Side-chain replacements in a minibinder against a NarL/FixJ family response regulator

The target is a DNA-binding NarL/FixJ family response regulator from Crossiella, possibly a single domain of it.

Target sequence: MRFGGGGRVRAVLISGAPAMCEQLRLQLRFGDRVEVVDTVSACADGVPATRLYRPAVVVLSLGNRRGGCCRHLVRPLSMLAPVLVIIDRPDVPLVPKLLAAGARSFLVRGEYTVDELVNATTATARNIVHLSPAAATVLVDLLYARPVNVPF

Starting binder sequence: GFYDKLVKKFEKLHKKNPGDPKKAIRKMVKYLKKKRKKAEKEGDEDYEALDSNNVIKEAIDLVIKLAGLPSAMPALEEVFAELN

This is the structural model for those sequences.
Amino acid sequence: MRFGGGGRVRAVLISGAPAMCEQLRLQLRFGDRVEVVDTVSACADGVPATRLYRPAVVVLSLGNRRGGCCRHLVRPLSMLAPVLVIIDRPDVPLVPKLLAAGARSFLVRGEYTVDELVNATTATARNIVHLSPAAATVLVDLLYARPVNVPF
Amino acid sequence: GFYDKLVKKFEKLHKKNPGDPKKAIRKMVKYLKKKRKKAEKEGDEDYEALDSNNVIKEAIDLVIKLAGLPSAMPALEEVFAELN
């Protein structure tokens, strides 16, 4: 049985900036694979919107120039839905901490295409990890720097 | 909104530079950088957000797609390969 009009991945977009929410909504429209059910431009509204709409994925954009950073939302959001985090390049060192908080996937602002954004969103909805190369590099470097004390 | 204005600007640049999408894209880059510098003084959040070559590339990528000009996409990659 085919998915009908509800076969698209339902997503909630959260950013501290309305302009970023508009950009992401327009980008995710391509390919008709993602249905953006709500956009939230204030951190305080992020968890309530996610509870209300029960999306398959939350796209959380951090690192705006003004307004508060919503990175504290990663843990409560991850309890409700898989979270794809979009971060600025200087904040890439936070990836391990955000992963430990429950983030599923990471993209770096300015370092992805529209197609990659759509693919990362749909993959994350299925609990498949998507990592921009910079995010993956930080995680690999962290593993190499860690002393290995495994008895076996 | 904001992207409607950018689409109209790019369509004009594309029309003014027939057969040379790289030139249209280079002019769009210059336009956005100029607007970003002006916006830093005036507090225009939309243009201020265009604060790196990579973010500008993402914006132009979206503009090309919204304008329905996919033939310009290889030129976008070429222009930003030269800048990065």

All structures and outcomes here are model predictions, so experiments might show different effects on binding.

The first round puts tyrosine in place of Asp51, in a binder loop, and the design ranks better. The aspartate only grazes the target's Arg65. Tyrosine lies against target residues Gly63, Asn64, Arg65 and Asp88, and hydrogen bonds to Asp88, Arg109 and the backbone of Gly63 and Asn64. Nearby, binder Asn54 gains a hydrogen bond to the Arg109 backbone. A long ring with a polar tip seems well suited to reaching these target loops. This design becomes the parent sequence, on which further replacements are made.

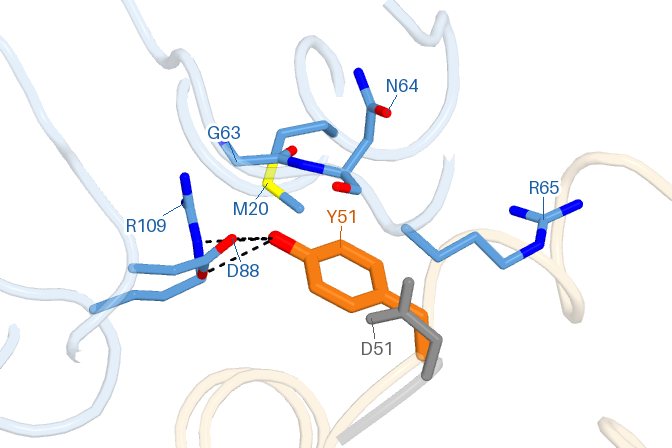
Tyrosine (orange) in place of Asp51 (gray), with the old binder laid onto the new pose and target residues including Asn64, Arg65, Asp88 and Arg109 in blue. Throughout, dashed lines are the polar contacts of just the one model drawn; the text goes by what most predictions agree on, which may be fewer bonds.

With phenylalanine in place of Glu48, in the binder's third helix, the design ranks worse. Neither side chain holds a steady contact with the target, while binder residues Tyr51, Asn54 and Glu58 each lose some packing. The ring may unsettle its neighbors while offering nothing in return. The parent sequence stays.

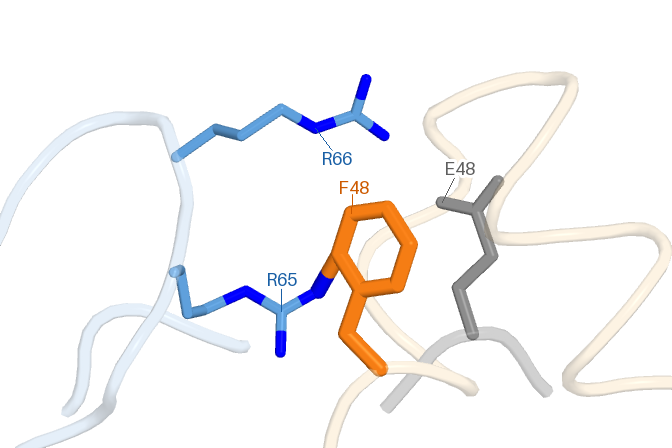
Phenylalanine in place of Glu48, with target Arg65 and Arg66.

Threonine in place of Glu58, in the binder's fourth helix, ranks far worse and is dropped. The glutamate rests against target Arg109, Gly110 and Tyr112, hydrogen bonding to Tyr112 and the Gly110 backbone. Threonine only brushes Gln23, Gln27 and Gly110, and binder Asn54 loses its hold on Arg109. Lost contacts need not be the whole explanation, since threonine also branches at its beta carbon, which is often awkward in a helix.

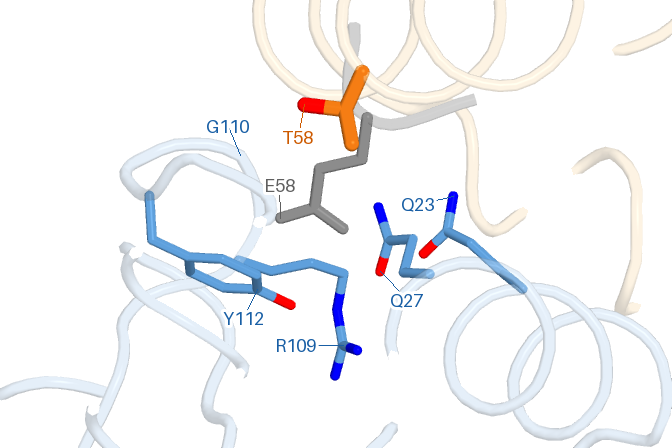
Threonine in place of Glu58, with target Gln23, Gln27, Arg109, Gly110 and Tyr112.

Phenylalanine in place of Glu58 ranks far worse than the parent sequence and is set aside. The complex has no reliable predicted arrangement, so no new contacts can be read. Plausibly, a rigid ring is too bulky for the space beside target Gly110 and Tyr112, where a flexible glutamate fits.

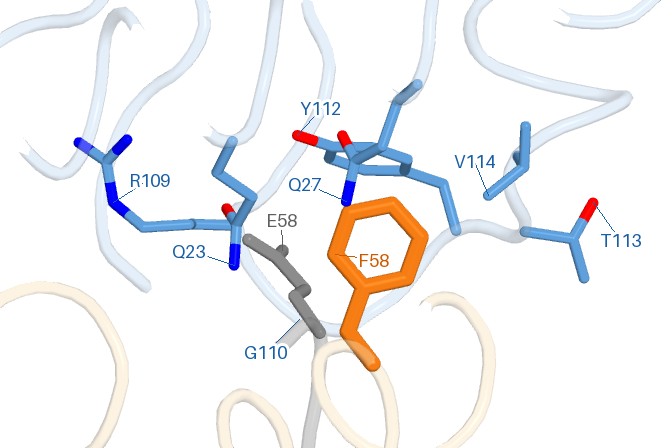
Phenylalanine in place of Glu58, with target residues including Gln27, Gly110 and Tyr112.

Next comes aspartate in place of Asn54, in the fourth helix, and it ranks worse. Asparagine touches target Arg109 and Gly110 and hydrogen bonds to the Arg109 backbone. Aspartate keeps only the Gly110 contact. It has nearly the same shape, but it cannot donate a hydrogen bond and brings a negative charge close to target Glu111. Either difference could contribute, and Asn54 is kept.

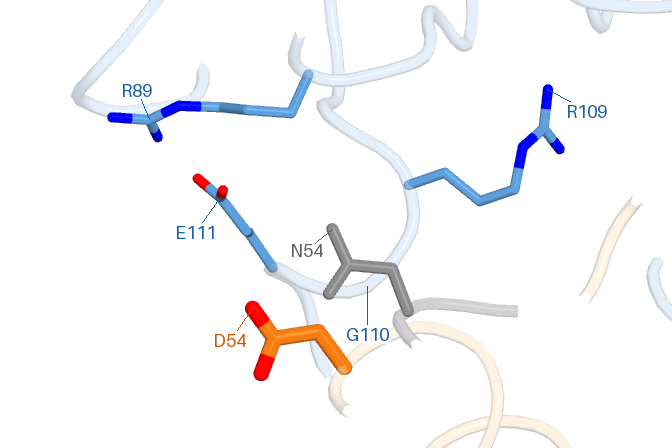
Aspartate in place of Asn54, with target Arg89, Arg109, Gly110 and Glu111.

For threonine in place of Tyr51, the result is a worse rank. The tyrosine's contacts with target Gly63 through Arg65, Asp88 and Arg109 vanish, and threonine forms no lasting ones of its own. Binder Asn54 and Glu58 also lose touch with Arg109. Both side chains carry a hydroxyl, so the difference probably lies in reach and ring surface. Tyr51 remains.

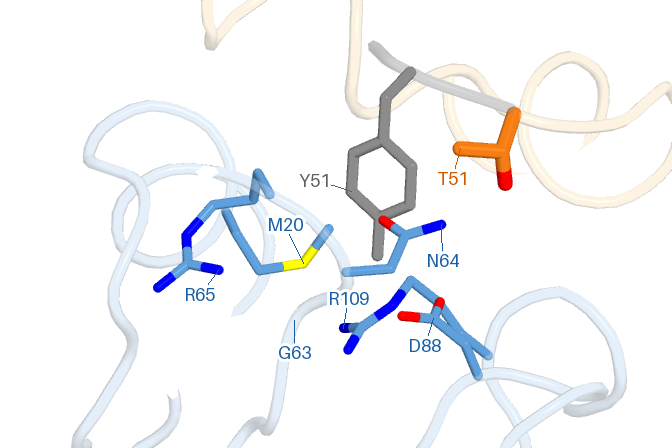
Threonine in place of Tyr51, with target residues including Asn64, Arg65, Asp88 and Arg109.

Aspartate in place of Glu45, in the third helix, ranks about the same. The glutamate just skims target Pro18 and Ala19, and the shorter aspartate makes no steady contact. Keeping the charge while giving up so marginal a contact appears to matter little. The parent sequence is unchanged.

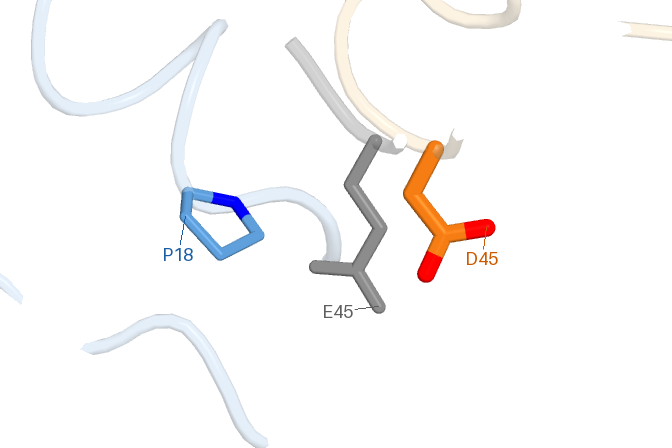
Aspartate in place of Glu45, with target Pro18.

When serine goes in place of Tyr3, in the binder's first helix, the design ranks far worse. The tyrosine lies across Glu22, Gln23 and Leu26 on a target helix, and with serine the binder has no dependable placement. Removing that broad ring likely removes an anchor, so the replacement is discarded.

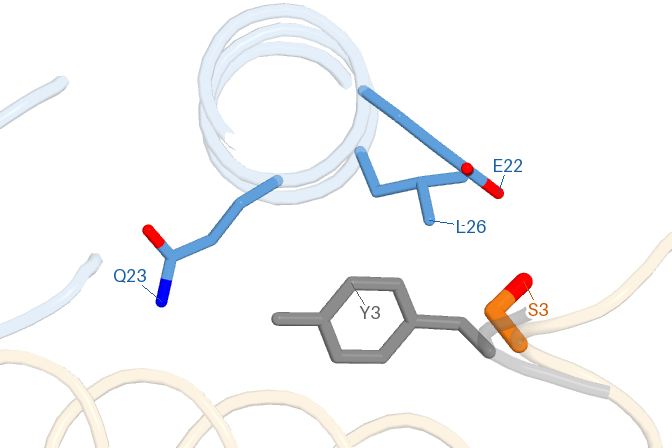
Serine in place of Tyr3, with the variant laid onto the earlier design's pose beside target Glu22, Gln23 and Leu26.

Glutamine in place of Tyr3 ranks far worse, again leaving the binder's position uncertain. Glutamine is longer than serine and can hydrogen bond, but it lacks a flat nonpolar face to lay against target Gln23 and Leu26. Together these rounds suggest that the ring is what matters here, and Tyr3 stays.

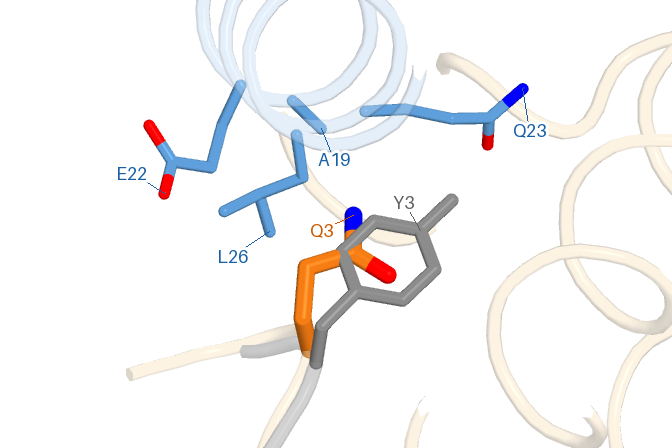
Glutamine in place of Tyr3, with target Ala19, Glu22, Gln23 and Leu26.

The next round sets leucine in place of Asp61, in the fourth helix, and the design ranks worse. Aspartate makes only glancing contact with target Val114. Although a nearby valine might look like a partner for leucine, no steady contact forms. The change perhaps just leaves a nonpolar group exposed, and it is not carried forward.

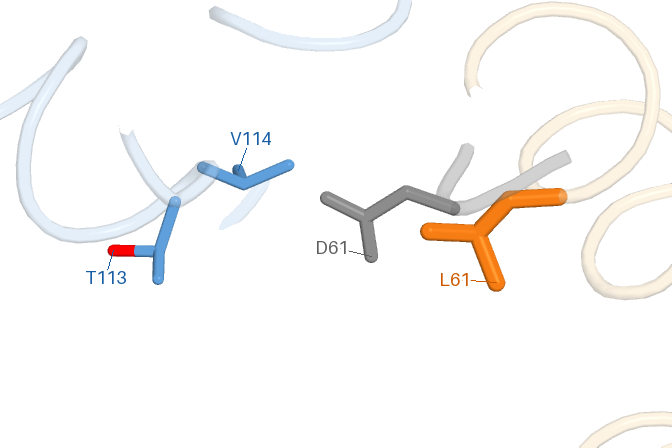
Leucine in place of Asp61, with target Thr113 and Val114.

Isoleucine in place of Leu62, also in the fourth helix, ranks far worse. Leucine nestles against target Gln23, Leu26 and Gln27, whereas the isoleucine design cannot be placed with confidence. The two residues are isomers, so shape is the likely cause: isoleucine branches nearer the backbone, which could spoil a close fit between helices. The parent sequence keeps Leu62.

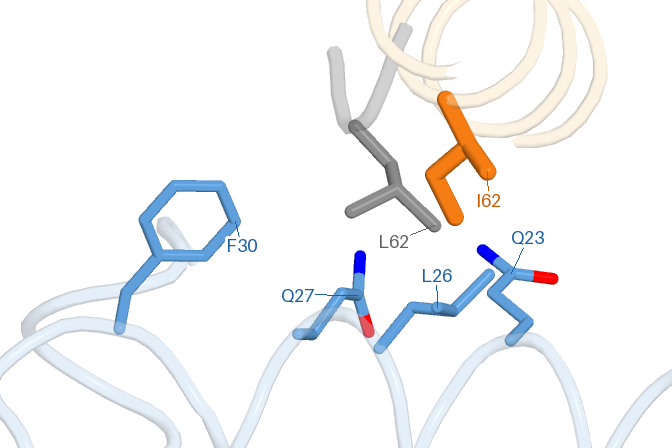
Isoleucine in place of Leu62, with target Gln23, Leu26, Gln27 and Phe30.

With glutamate in place of Asp61, the design ranks better. Where aspartate scarcely reaches target Val114, glutamate lies against Thr113 and Val114 and hydrogen bonds to the Val114 backbone. Binder Leu62 also picks up contact with target Phe30. An extra methylene apparently brings the carboxylate within range of the backbone, a bond that leucine's side chain could not make. The parent sequence now carries Tyr51 and Glu61.

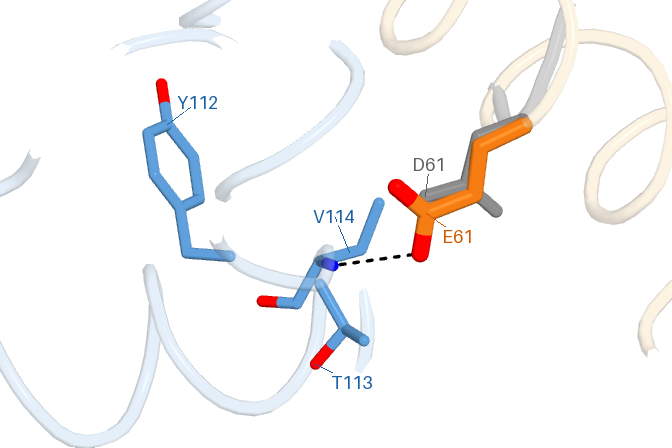
Glutamate in place of Asp61, with target Tyr112, Thr113 and Val114.

Tyrosine in place of Leu66, in the fourth helix, ranks worse. Leucine rests on target Phe30. Tyrosine keeps that contact, adds packing and a backbone hydrogen bond with target Leu26, and comes with new contacts elsewhere, although binder Leu62 loses Phe30. The larger ring may crowd its neighbor, but the contacts do not clearly explain the drop. Leu66 is retained.

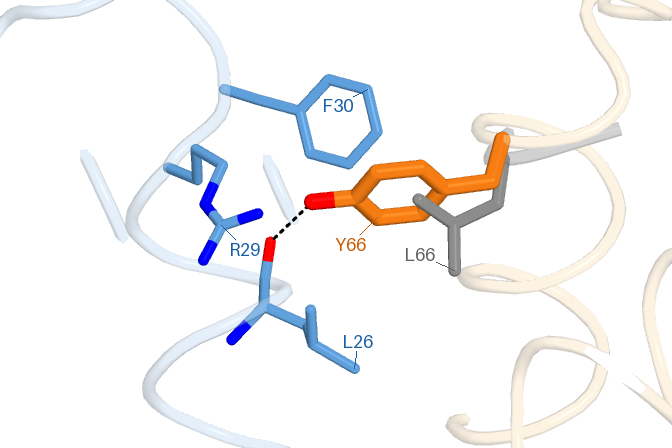
Tyrosine in place of Leu66, with target Leu26, Arg29 and Phe30.

Threonine in place of Tyr51 returns, now alongside Glu61, and ranks far worse. In this parent sequence, tyrosine packs against target Gly63 and Asp88 and hydrogen bonds to Asp88 and Arg109. Threonine merely grazes Asn64. Binder Asn54 again lets go of Arg109, and Glu61 loses its packing with Val114. Tyr51 is kept, and it seems to help seat the fourth helix as well as making its own contacts.

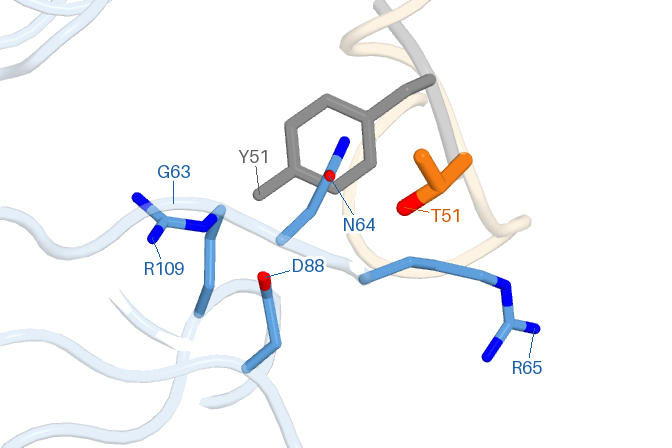
Threonine in place of Tyr51, with target Gly63, Asn64, Arg65, Asp88 and Arg109.

Serine in place of Glu58 ranks better. The glutamate's packing and hydrogen bonds around target Arg109, Gly110 and Tyr112 give way to faint contacts with Gln23, Gln27, Gly110 and Tyr112. Binder Asn54 loses Arg109, while binder Asp46 gains target Ala19. These contacts do not account for the improvement, and the similar losses with threonine show that contacts alone are a poor guide here. A small, unbranched residue may fit where threonine and phenylalanine do not, although those were tried before Glu61 was present. Ser58 joins the parent sequence.

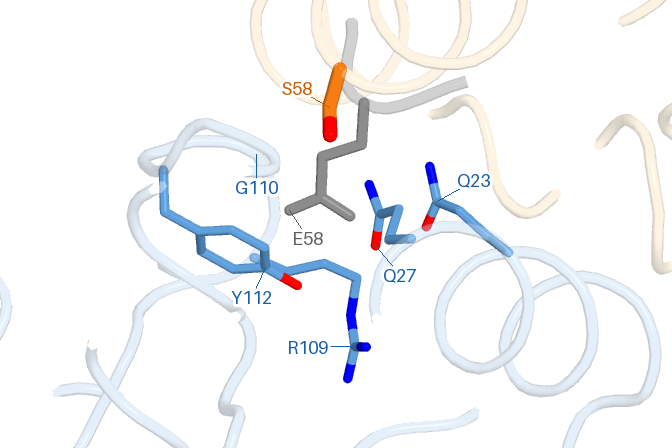
Serine in place of Glu58, with target Gln23, Gln27, Arg109, Gly110 and Tyr112.

Leucine in place of Glu45 ranks worse. In this parent sequence the glutamate lies against target Arg66, and leucine does too, though binder Asp46 loses Ala19. Since aspartate was tolerated earlier, a negative charge near the arginine may be what leucine lacks. Glu45 stays.

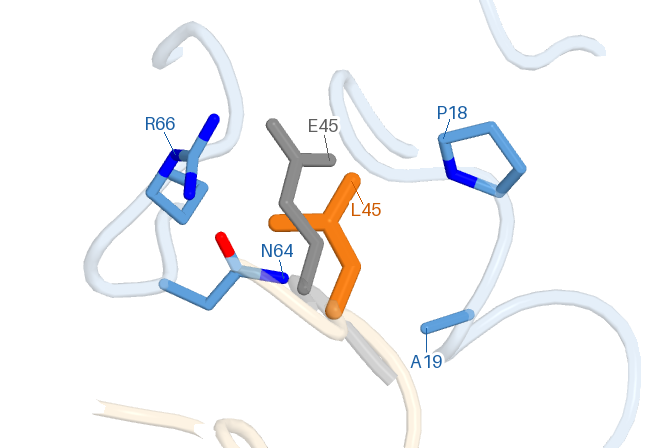
Leucine in place of Glu45, with target Pro18, Ala19, Asn64 and Arg66.

The best design overall carries Tyr51, Ser58 and Glu61. It ranks far better than the starting binder, and its interface is predicted with confidence.

Final binder sequence: GFYDKLVKKFEKLHKKNPGDPKKAIRKMVKYLKKKRKKAEKEGDEDYEALYSNNVIKSAIELVIKLAGLPSAMPALEEVFAELN

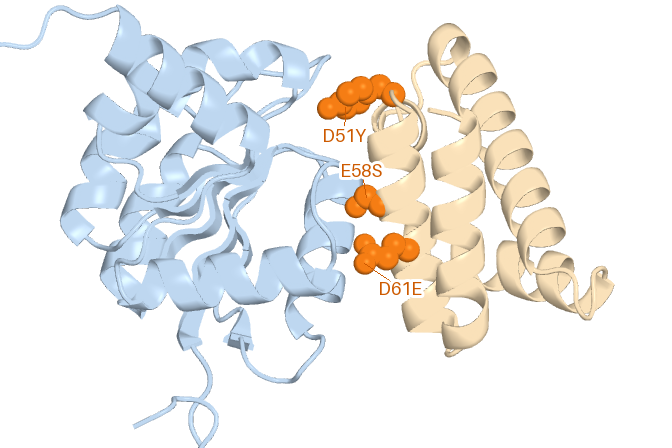
The whole final complex, with the target in pale blue, the binder in pale orange and the side chains that differ from the start as orange spheres.

Against the target surface formed by Glu22, Gln23, Leu26, Gln27 and Phe30, the predictions favor an aromatic ring at binder position 3 and leucines at 62 and 66. Binder Lys65, never varied, also covers Phe30 and Val114. Avoid serine or glutamine at 3, isoleucine at 62 and tyrosine at 66.

Against the target's loops, the predictions favor side chains with enough reach and a suitable polar tip. Binder position 51 prefers tyrosine, which in the final model retains its hydrogen bond to target Asp88, and position 61 prefers glutamate, which reaches the backbone of target Val114. Position 54 does better with neutral asparagine than with an acid near target Glu111. Position 58 does best with a small serine and poorly with threonine or phenylalanine.

At the edge of the interface, the predictions favor keeping binder positions 45 and 48 acidic beside target Arg66, with which Glu48 forms a salt bridge in the final model. Avoid nonpolar replacements at 45, 48 and 61, where those tried add no new contact of their own and rank worse.